Mutating a nanobody against ThiS

The target was the sulfur carrier protein ThiS from Marinomonas: MKIMLNDAPYEFTGKTLEDLVIELDKSQQGIAIALNQQVIPKSLWCSTGLDEQSLVFIFESIAGG

The starting nanobody, numbered sequentially like the target, was: QVQLVESGGGLVQAGGSLRLSCAASGSDFIFDLFGWYRQAPGKQRDFLAVIALGGGQDYADSVKGRFTISRDNAKNTAYLQMNSLKVEDTAVYYCAAANLTRAKSMYWGQGTQVTVSS

In silico complex, binder last:
Amino acid sequence: MKIMLNDAPYEFTGKTLEDLVIELDKSQQGIAIALNQQVIPKSLWCSTGLDEQSLVFIFESIAGG
Amino acid sequence: QVQLVESGGGLVQAGGSLRLSCAASGSDFIFDLFGWYRQAPGKQRDFLAVIALGGGQDYADSVKGRFTISRDNAKNTAYLQMNSLKVEDTAVYYCAAANLTRAKSMYWGQGTQVTVSS
Repeated sequence: MKIMLNDAPYEFTGKTLEDLVIELDKSQQGIAIALNQQVIPKSLWCSTGLDEQSLVFIFESIAGG
Repeated sequence: QVQLVESGGGLVQAGGSLRLSCAASGSDFIFDLFGWYRQAPGKQRDFLAVIALGGGQDYADSVKGRFTISRDNAKNTAYLQMNSLKVEDTAVYYCAAANLTRAKSMYWGQGTQVTVSS
């Protein structure tokens, strides 16, 4: 399915926000996720499904250069 | 042009409180997301908190229970209430804002210094 991830199209192969975090190989510590103008707490990631054209934004620490 | 301006930083003693503001100007829309980050010298820019227009907020574990994010949609402004401040909270604090439907999704302020003395 095609979603929007941090302002760019992304071809997503999973089903849930937890799947997305795993596919992106991100640490769950120190991140937050918004879906369609709502913040989704970590406890709900495994049960929060994505759909075609979902608007996802990931807030995470930014590594120094 | 869109600008984010942080204010409310300064010097405070450990155990004290500060309230930061982040005023968004130059936009004809209310931001979907506001977030706060901080960066100490020689360290990465750490995520602290996010609040969404549609609902919900979340915090990094290091500040949960001490920091509270809020927003005033009429003013297109976000706030960070910082309580029980520690010396390790000393950093430049950055406001970030995002609109999920715009080509440029993330905007940053220039930062405001917070210094916590023992």

All structures and changes in binding described here were predicted by computation, and none was confirmed by measurement.

Trial 1. Mutating glycine 55 to isoleucine, in the binder's CDR2, weakened predicted binding. The glycine had formed a backbone hydrogen bond with target Val39, and the variant had no reliable pose. A branched side chain may have hindered a loop shape that glycine adopts easily. The starting design remained the baseline.

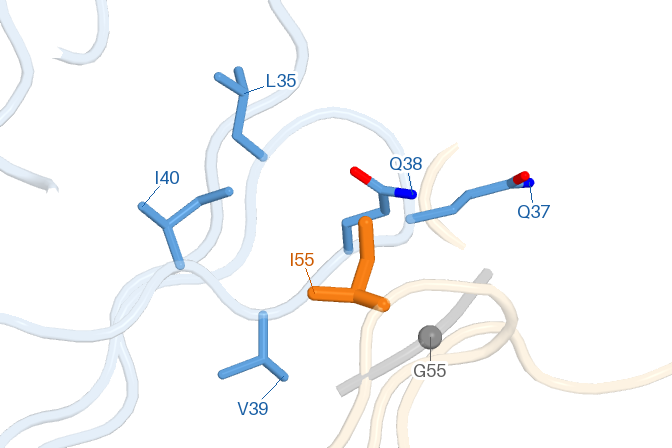
Glycine 55 to isoleucine, overlaid on the earlier pose near target Gln37 and Val39, with the old side chain gray, the new orange and target residues blue. Dashes in these pictures mark polar contacts in a single prediction; some don't hold up in repeat predictions, and the text doesn't count them.

Trial 2. With valine 50 to isoleucine in CDR2 and methionine 106 to lysine in CDR3, predicted binding was much weaker. Val50 had rested against target Val39 and Phe59, and Met106 against target Phe57. The variant could not be placed confidently; extra bulk or a charge on this hydrophobic surface could have been responsible.

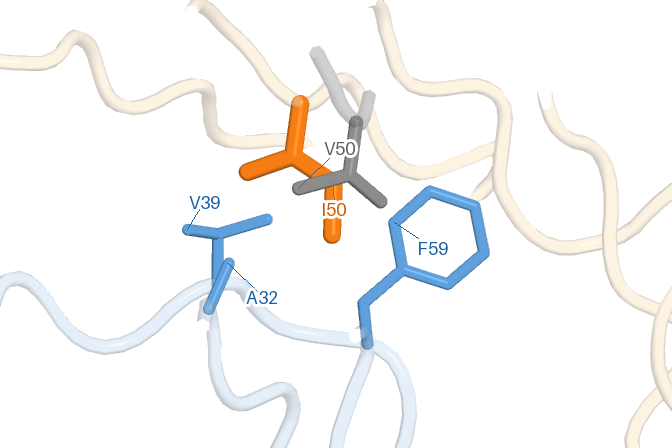
Valine 50 to isoleucine, with target Ala32, Val39 and Phe59.

Trial 3. Valine 50 to threonine, glycine 56 to glutamate and threonine 101 to alanine together had a strongly negative predicted effect. No dependable pose emerged. Gly56 and Thr101 had only grazed the target, so making the well-packed position 50 polar was a plausible cause, though it was not isolated.

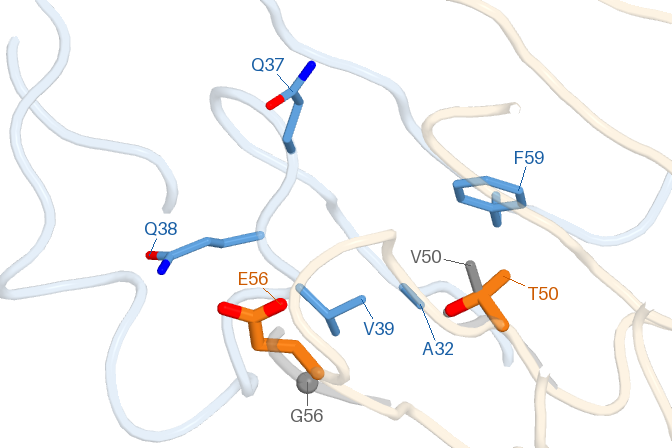
Valine 50 to threonine and glycine 56 to glutamate, overlaid on the earlier pose near target Val39 and Phe59.

Trial 4. Methionine 106 to glutamate was computed to be unfavorable. Methionine had lain against target Phe57, whereas this variant's placement was uncertain. Together with the earlier lysine, this suggested that the aromatic ring suited an uncharged, hydrophobic partner.

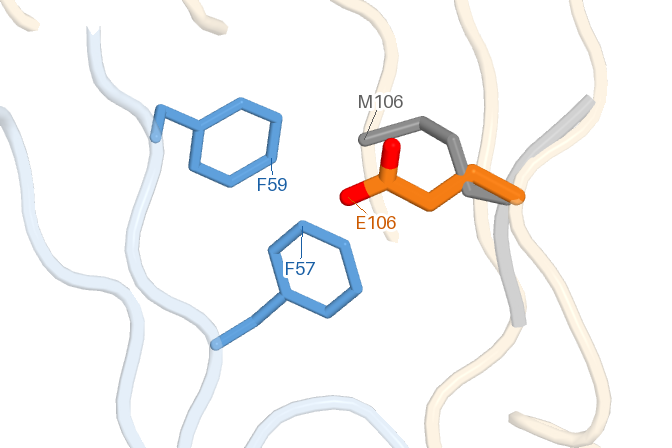
Methionine 106 to glutamate, overlaid on the earlier pose beside target Phe57 and Phe59.

Trial 5. Changing leucine 33 to phenylalanine, in CDR1, made predicted binding stronger. Leucine had touched target Ala34, Phe57 and Phe59; the ring gave up Phe57 but added Gln37 and Val39. The binder apparently resettled: its Gly54 and Gly55 lost their backbone hydrogen bonds, while its Tyr59 and Asp61 gained backbone bonds to target Lys42 and Gln29, respectively. This became the baseline.

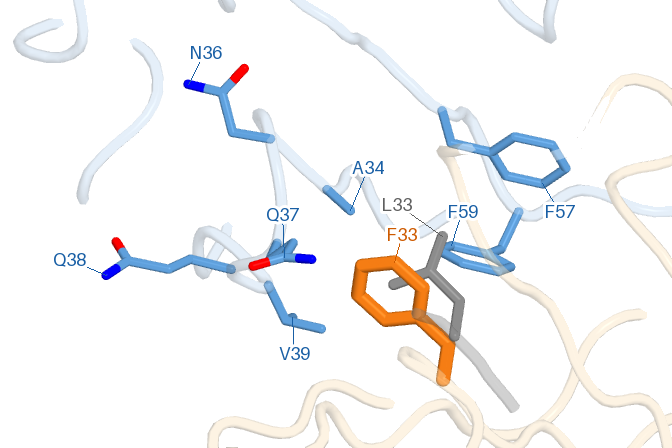
Leucine 33 to phenylalanine, among target Ala34, Gln37, Val39, Phe57 and Phe59.

Trial 6. The predicted effect of aspartate 58 to methionine, in CDR2, was negative. Aspartate had formed a salt bridge with target Lys42. Methionine touched that lysine and target Ile31 and Ala32, but such packing probably could not replace the charge pairing. Binder Phe33 and Val50 also lost contact with target Val39.

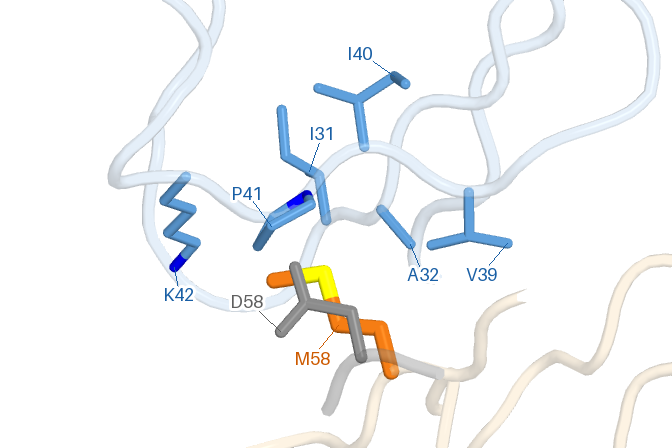
Aspartate 58 to methionine, with target Ile31, Ala32 and Lys42.

Trial 7. Tyrosine 59 to alanine with arginine 102 to lysine left predicted binding about the same. Binder position 59 bonded to target Lys42 through its backbone, which alanine still did. Arg102 had merely brushed target Asp7, so little was lost when lysine made no lasting contact. Neither mutation was kept.

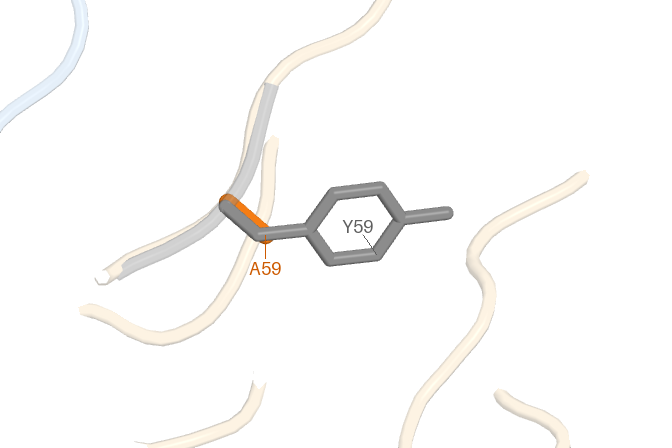
Tyrosine 59 to alanine, with no target residue close enough to be drawn.

Trial 8. Lysine 104 to arginine, in CDR3, was computed to be neutral. Lysine had made no steady contact, while arginine reached target Asp7 and formed a salt bridge. The contacts did not explain why this brought no gain, and the baseline kept its lysine.

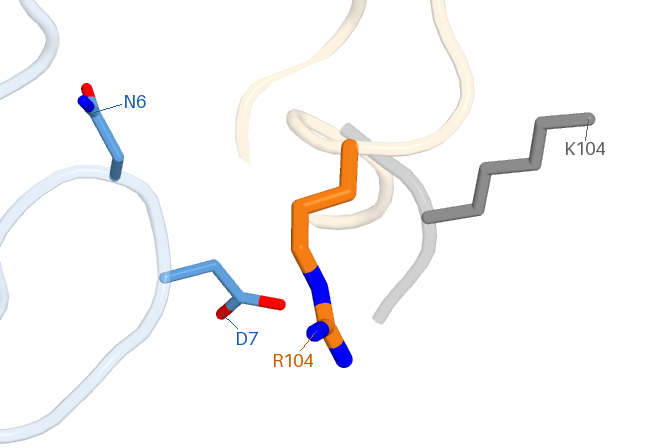
Lysine 104 to arginine, near target Asn6 and Asp7.

Trial 9. Predicted binding was weaker after aspartate 58 was mutated to proline. Proline leaned on target Ala32 and Val39, and binder Gly54 and Gly55 regained their backbone hydrogen bonds. These apparently did not make up for the lost salt bridge to target Lys42.

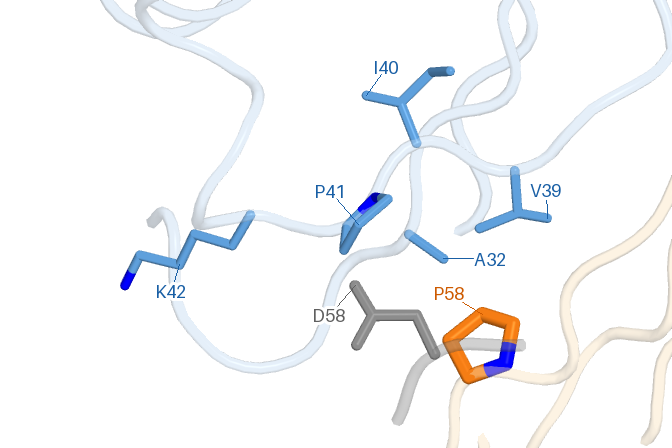
Aspartate 58 to proline, with target Ala32, Val39 and Lys42.

Trial 10. Glutamine 57 to methionine, in CDR2, made no appreciable difference to predicted binding. Both side chains only skimmed target Val39, so the added hydrophobicity presumably had little to act on. The baseline was unchanged.

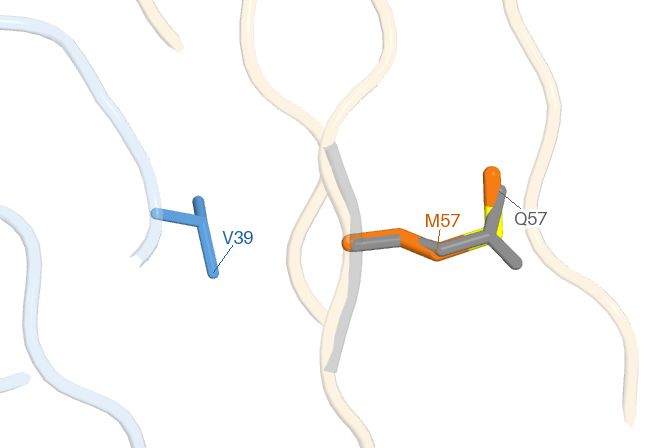
Glutamine 57 to methionine, near target Val39.

Trial 11. Combining aspartate 32 to phenylalanine, glycine 56 to alanine and aspartate 58 to proline was computed to be highly unfavorable. The variant had no trustworthy pose, and it lacked the carboxylates that had bonded to target Gln37 and Lys42. Proline alone had been less damaging, suggesting that one or both of the other mutations added to the cost.

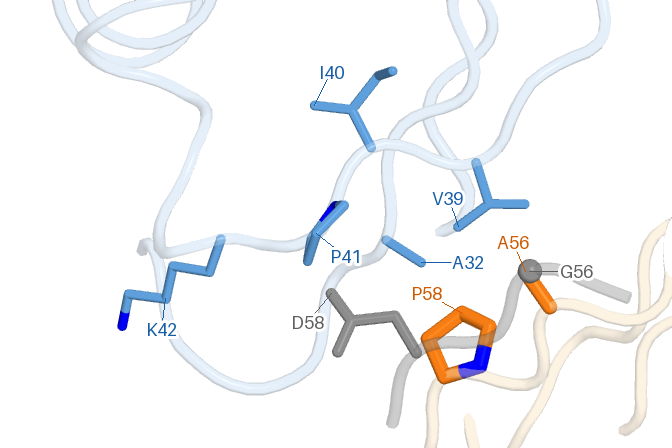
Aspartate 58 to proline and glycine 56 to alanine, with target Val39, Pro41 and Lys42.

Trial 12. Aspartate 58 to asparagine, paired with tyrosine 59 to phenylalanine, had a negative predicted effect. Asparagine, similar in shape but uncharged, touched target Ala32 instead of pairing with Lys42. The backbone bonds from binder positions 59 and 61 disappeared too. Since position 59 had tolerated alanine, the missing charge was the likelier cause.

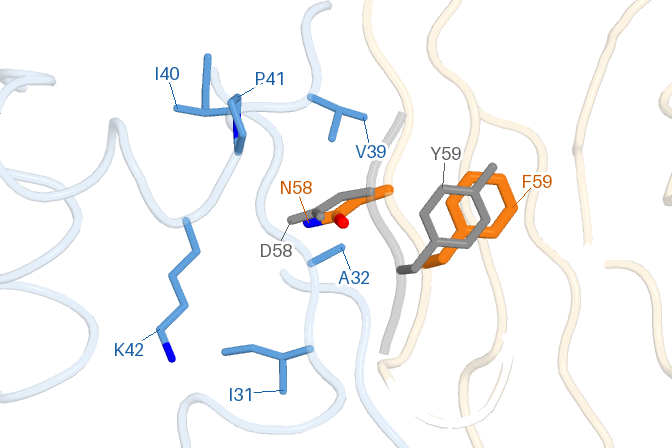
Aspartate 58 to asparagine and tyrosine 59 to phenylalanine, near target Ala32 and Lys42.

Trial 13. Aspartate 58 to lysine and leucine 100 to isoleucine together gave far weaker predicted binding. No convincing pose was found. Lysine may have been repelled by target Lys42, and isoleucine may have fitted target Phe57 less well than leucine had; the two effects could not be separated.

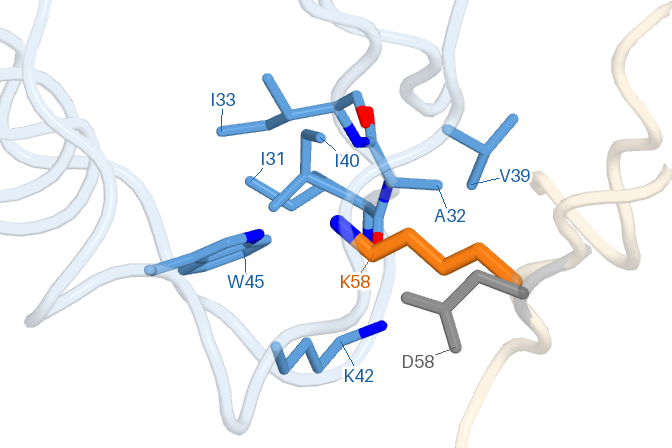
Aspartate 58 to lysine, overlaid on the earlier pose near target Ile40, Lys42 and Trp45.

Trial 14. The pair glycine 56 to leucine and leucine 100 to asparagine was computed to be unfavorable. Leu56 settled against target Val39, which glycine had hardly reached. In CDR3, Asn100 traded leucine's packing on target Phe57 for a hydrogen bond to the backbone of target Asn36. That hydrophobic loss may have outweighed both new contacts.

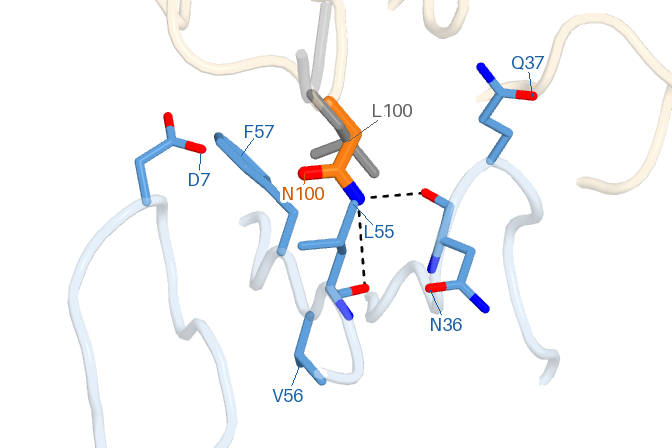
Leucine 100 to asparagine, with target Asn36, Gln37 and Phe57.

Trial 15. Serine 105 to tyrosine, in CDR3, weakened predicted binding. Serine had lightly touched target Asp7 and Phe57, but tyrosine found no stable contact. Binder Phe47 also lost its backbone hydrogen bond to target Ser61, so the larger side chain may have shifted the binder.

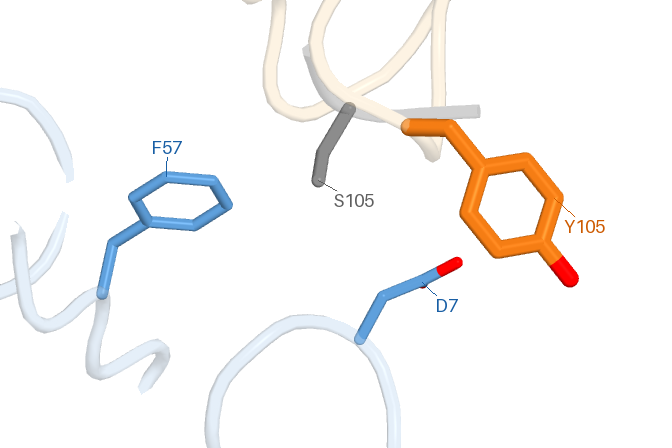
Serine 105 to tyrosine, near target Asp7 and Phe57.

Trial 16. For alanine 52 to glycine, glycine 54 to aspartate and alanine 98 to isoleucine, the combined predicted effect was positive. Positions 52 and 54 remained marginal, whereas Ile98 in CDR3 reached target Phe59, where alanine had made no steady contact. That packing was a plausible source of the gain, although it was not tested alone. Binder Lys104 also met target Asp7, while Asp32 lost its hydrogen bond to target Gln37 and Met106 left target Phe57. All three mutations entered the baseline.

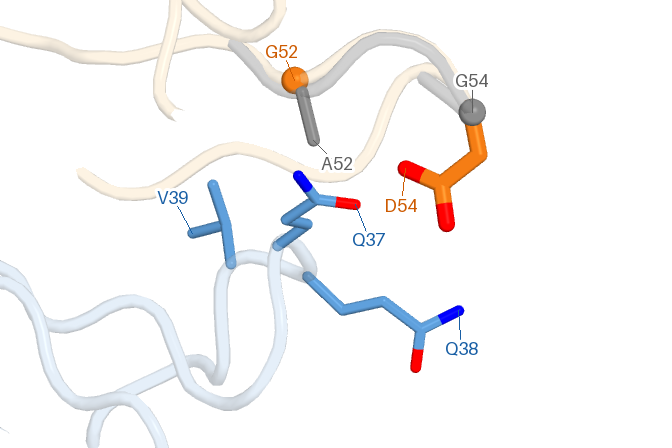
Alanine 52 to glycine and glycine 54 to aspartate, beside target Gln37, Gln38 and Val39.

Trial 17. Predicted binding was much weaker with aspartate 32 to serine, aspartate 58 to arginine and tyrosine 59 to valine. Position 32 scarcely touched target Gln37 either way. Arg58 hydrogen-bonded to the backbone of target Gln28, Gln29 and Ile31, but the salt bridge and both hydrogen bonds from positions 58 and 59 to target Lys42 were gone. Losing that anchor probably mattered most.

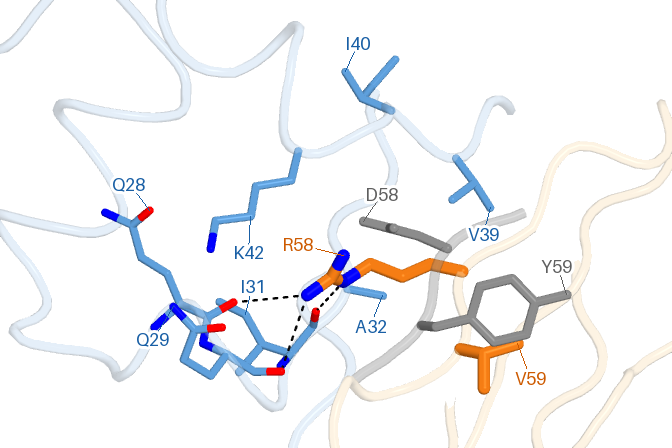
Aspartate 58 to arginine and tyrosine 59 to valine, with target Gln28, Gln29, Ile31 and Lys42.

Trial 18. Isoleucine 51 to threonine with aspartate 58 to tyrosine had a large negative predicted effect. Position 51 lost only a faint contact with target Val39. Tyr58 lay along target Gly30, Ile31 and Ala32 and bonded to the Gly30 backbone, but neither it nor binder Tyr59 held target Lys42. Again, new contacts seemed a poor substitute for the aspartate.

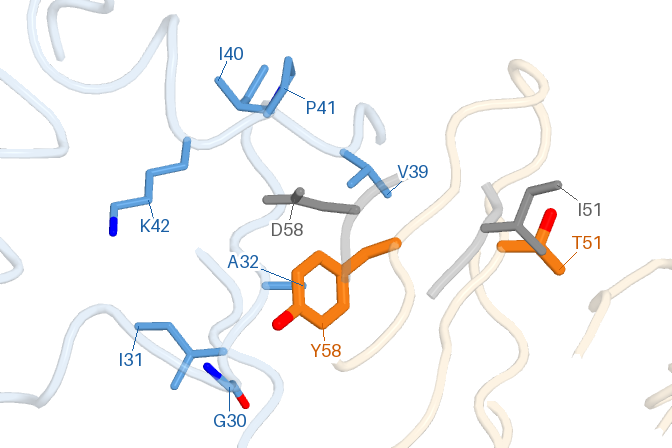
Aspartate 58 to tyrosine and isoleucine 51 to threonine, near target Gly30, Ile31, Ala32 and Lys42.

Trial 19. Phenylalanine 33 to valine together with glycine 56 to isoleucine was computed to be favorable. The smaller Val33 kept target Val39 and Phe59 while releasing Ala34 and Gln37. Ile56 covered target Val39 and Pro41, far more than glycine had offered. Binder Ile98 added target Phe57, and Asp32 and Thr101 packed against target Gln37. Redistributing hydrophobic bulk may have improved the fit, but neither mutation could be credited alone. Both were kept.

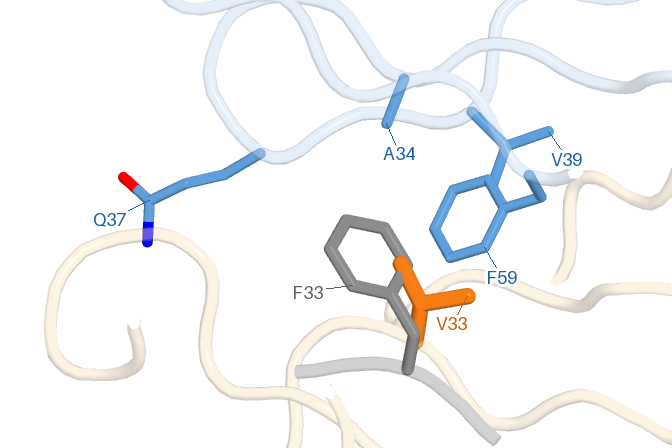
Phenylalanine 33 to valine, with target Ala34, Gln37, Val39 and Phe59.

The design from trial 19 was the best overall, carrying Val33, Gly52, Asp54, Ile56 and Ile98. Its predicted binding was far stronger than the starting design's, though its modelled interface was only moderately confident.

Its sequence was: QVQLVESGGGLVQAGGSLRLSCAASGSDFIFDVFGWYRQAPGKQRDFLAVIGLDGIQDYADSVKGRFTISRDNAKNTAYLQMNSLKVEDTAVYYCAAINLTRAKSMYWGQGTQVTVSS

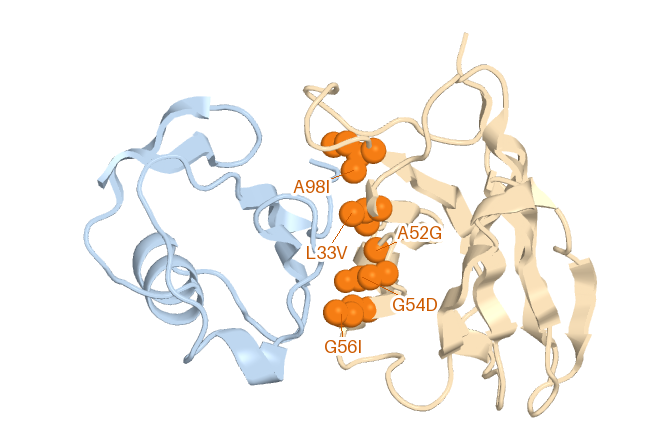
The final complex, with the target pale blue, the binder pale orange and side chains that differ from the start as orange spheres.

The predictions favored a binder that covered the target's Val39, Pro41, Phe57 and Phe59 with hydrophobic side chains, supplied here by binder Val33, Phe47, Val50, Ile56, Ile98, Leu100 and Met106. They also favored aspartate at binder position 58, paired with target Lys42; every variant that replaced it fared worse. Around this core, binder Arg45, Phe47, Tyr59 and Asp61 made hydrogen bonds through their backbones, Asp32 bonded to target Gln37, and Lys104 paired with target Asp7, although arginine there had offered no advantage.

The predictions argued against charge at binder position 106 and against the bulky replacements tried at 55 and 105. Less certainly, since those mutations came in combinations, they disfavored polar side chains at 50 and 100.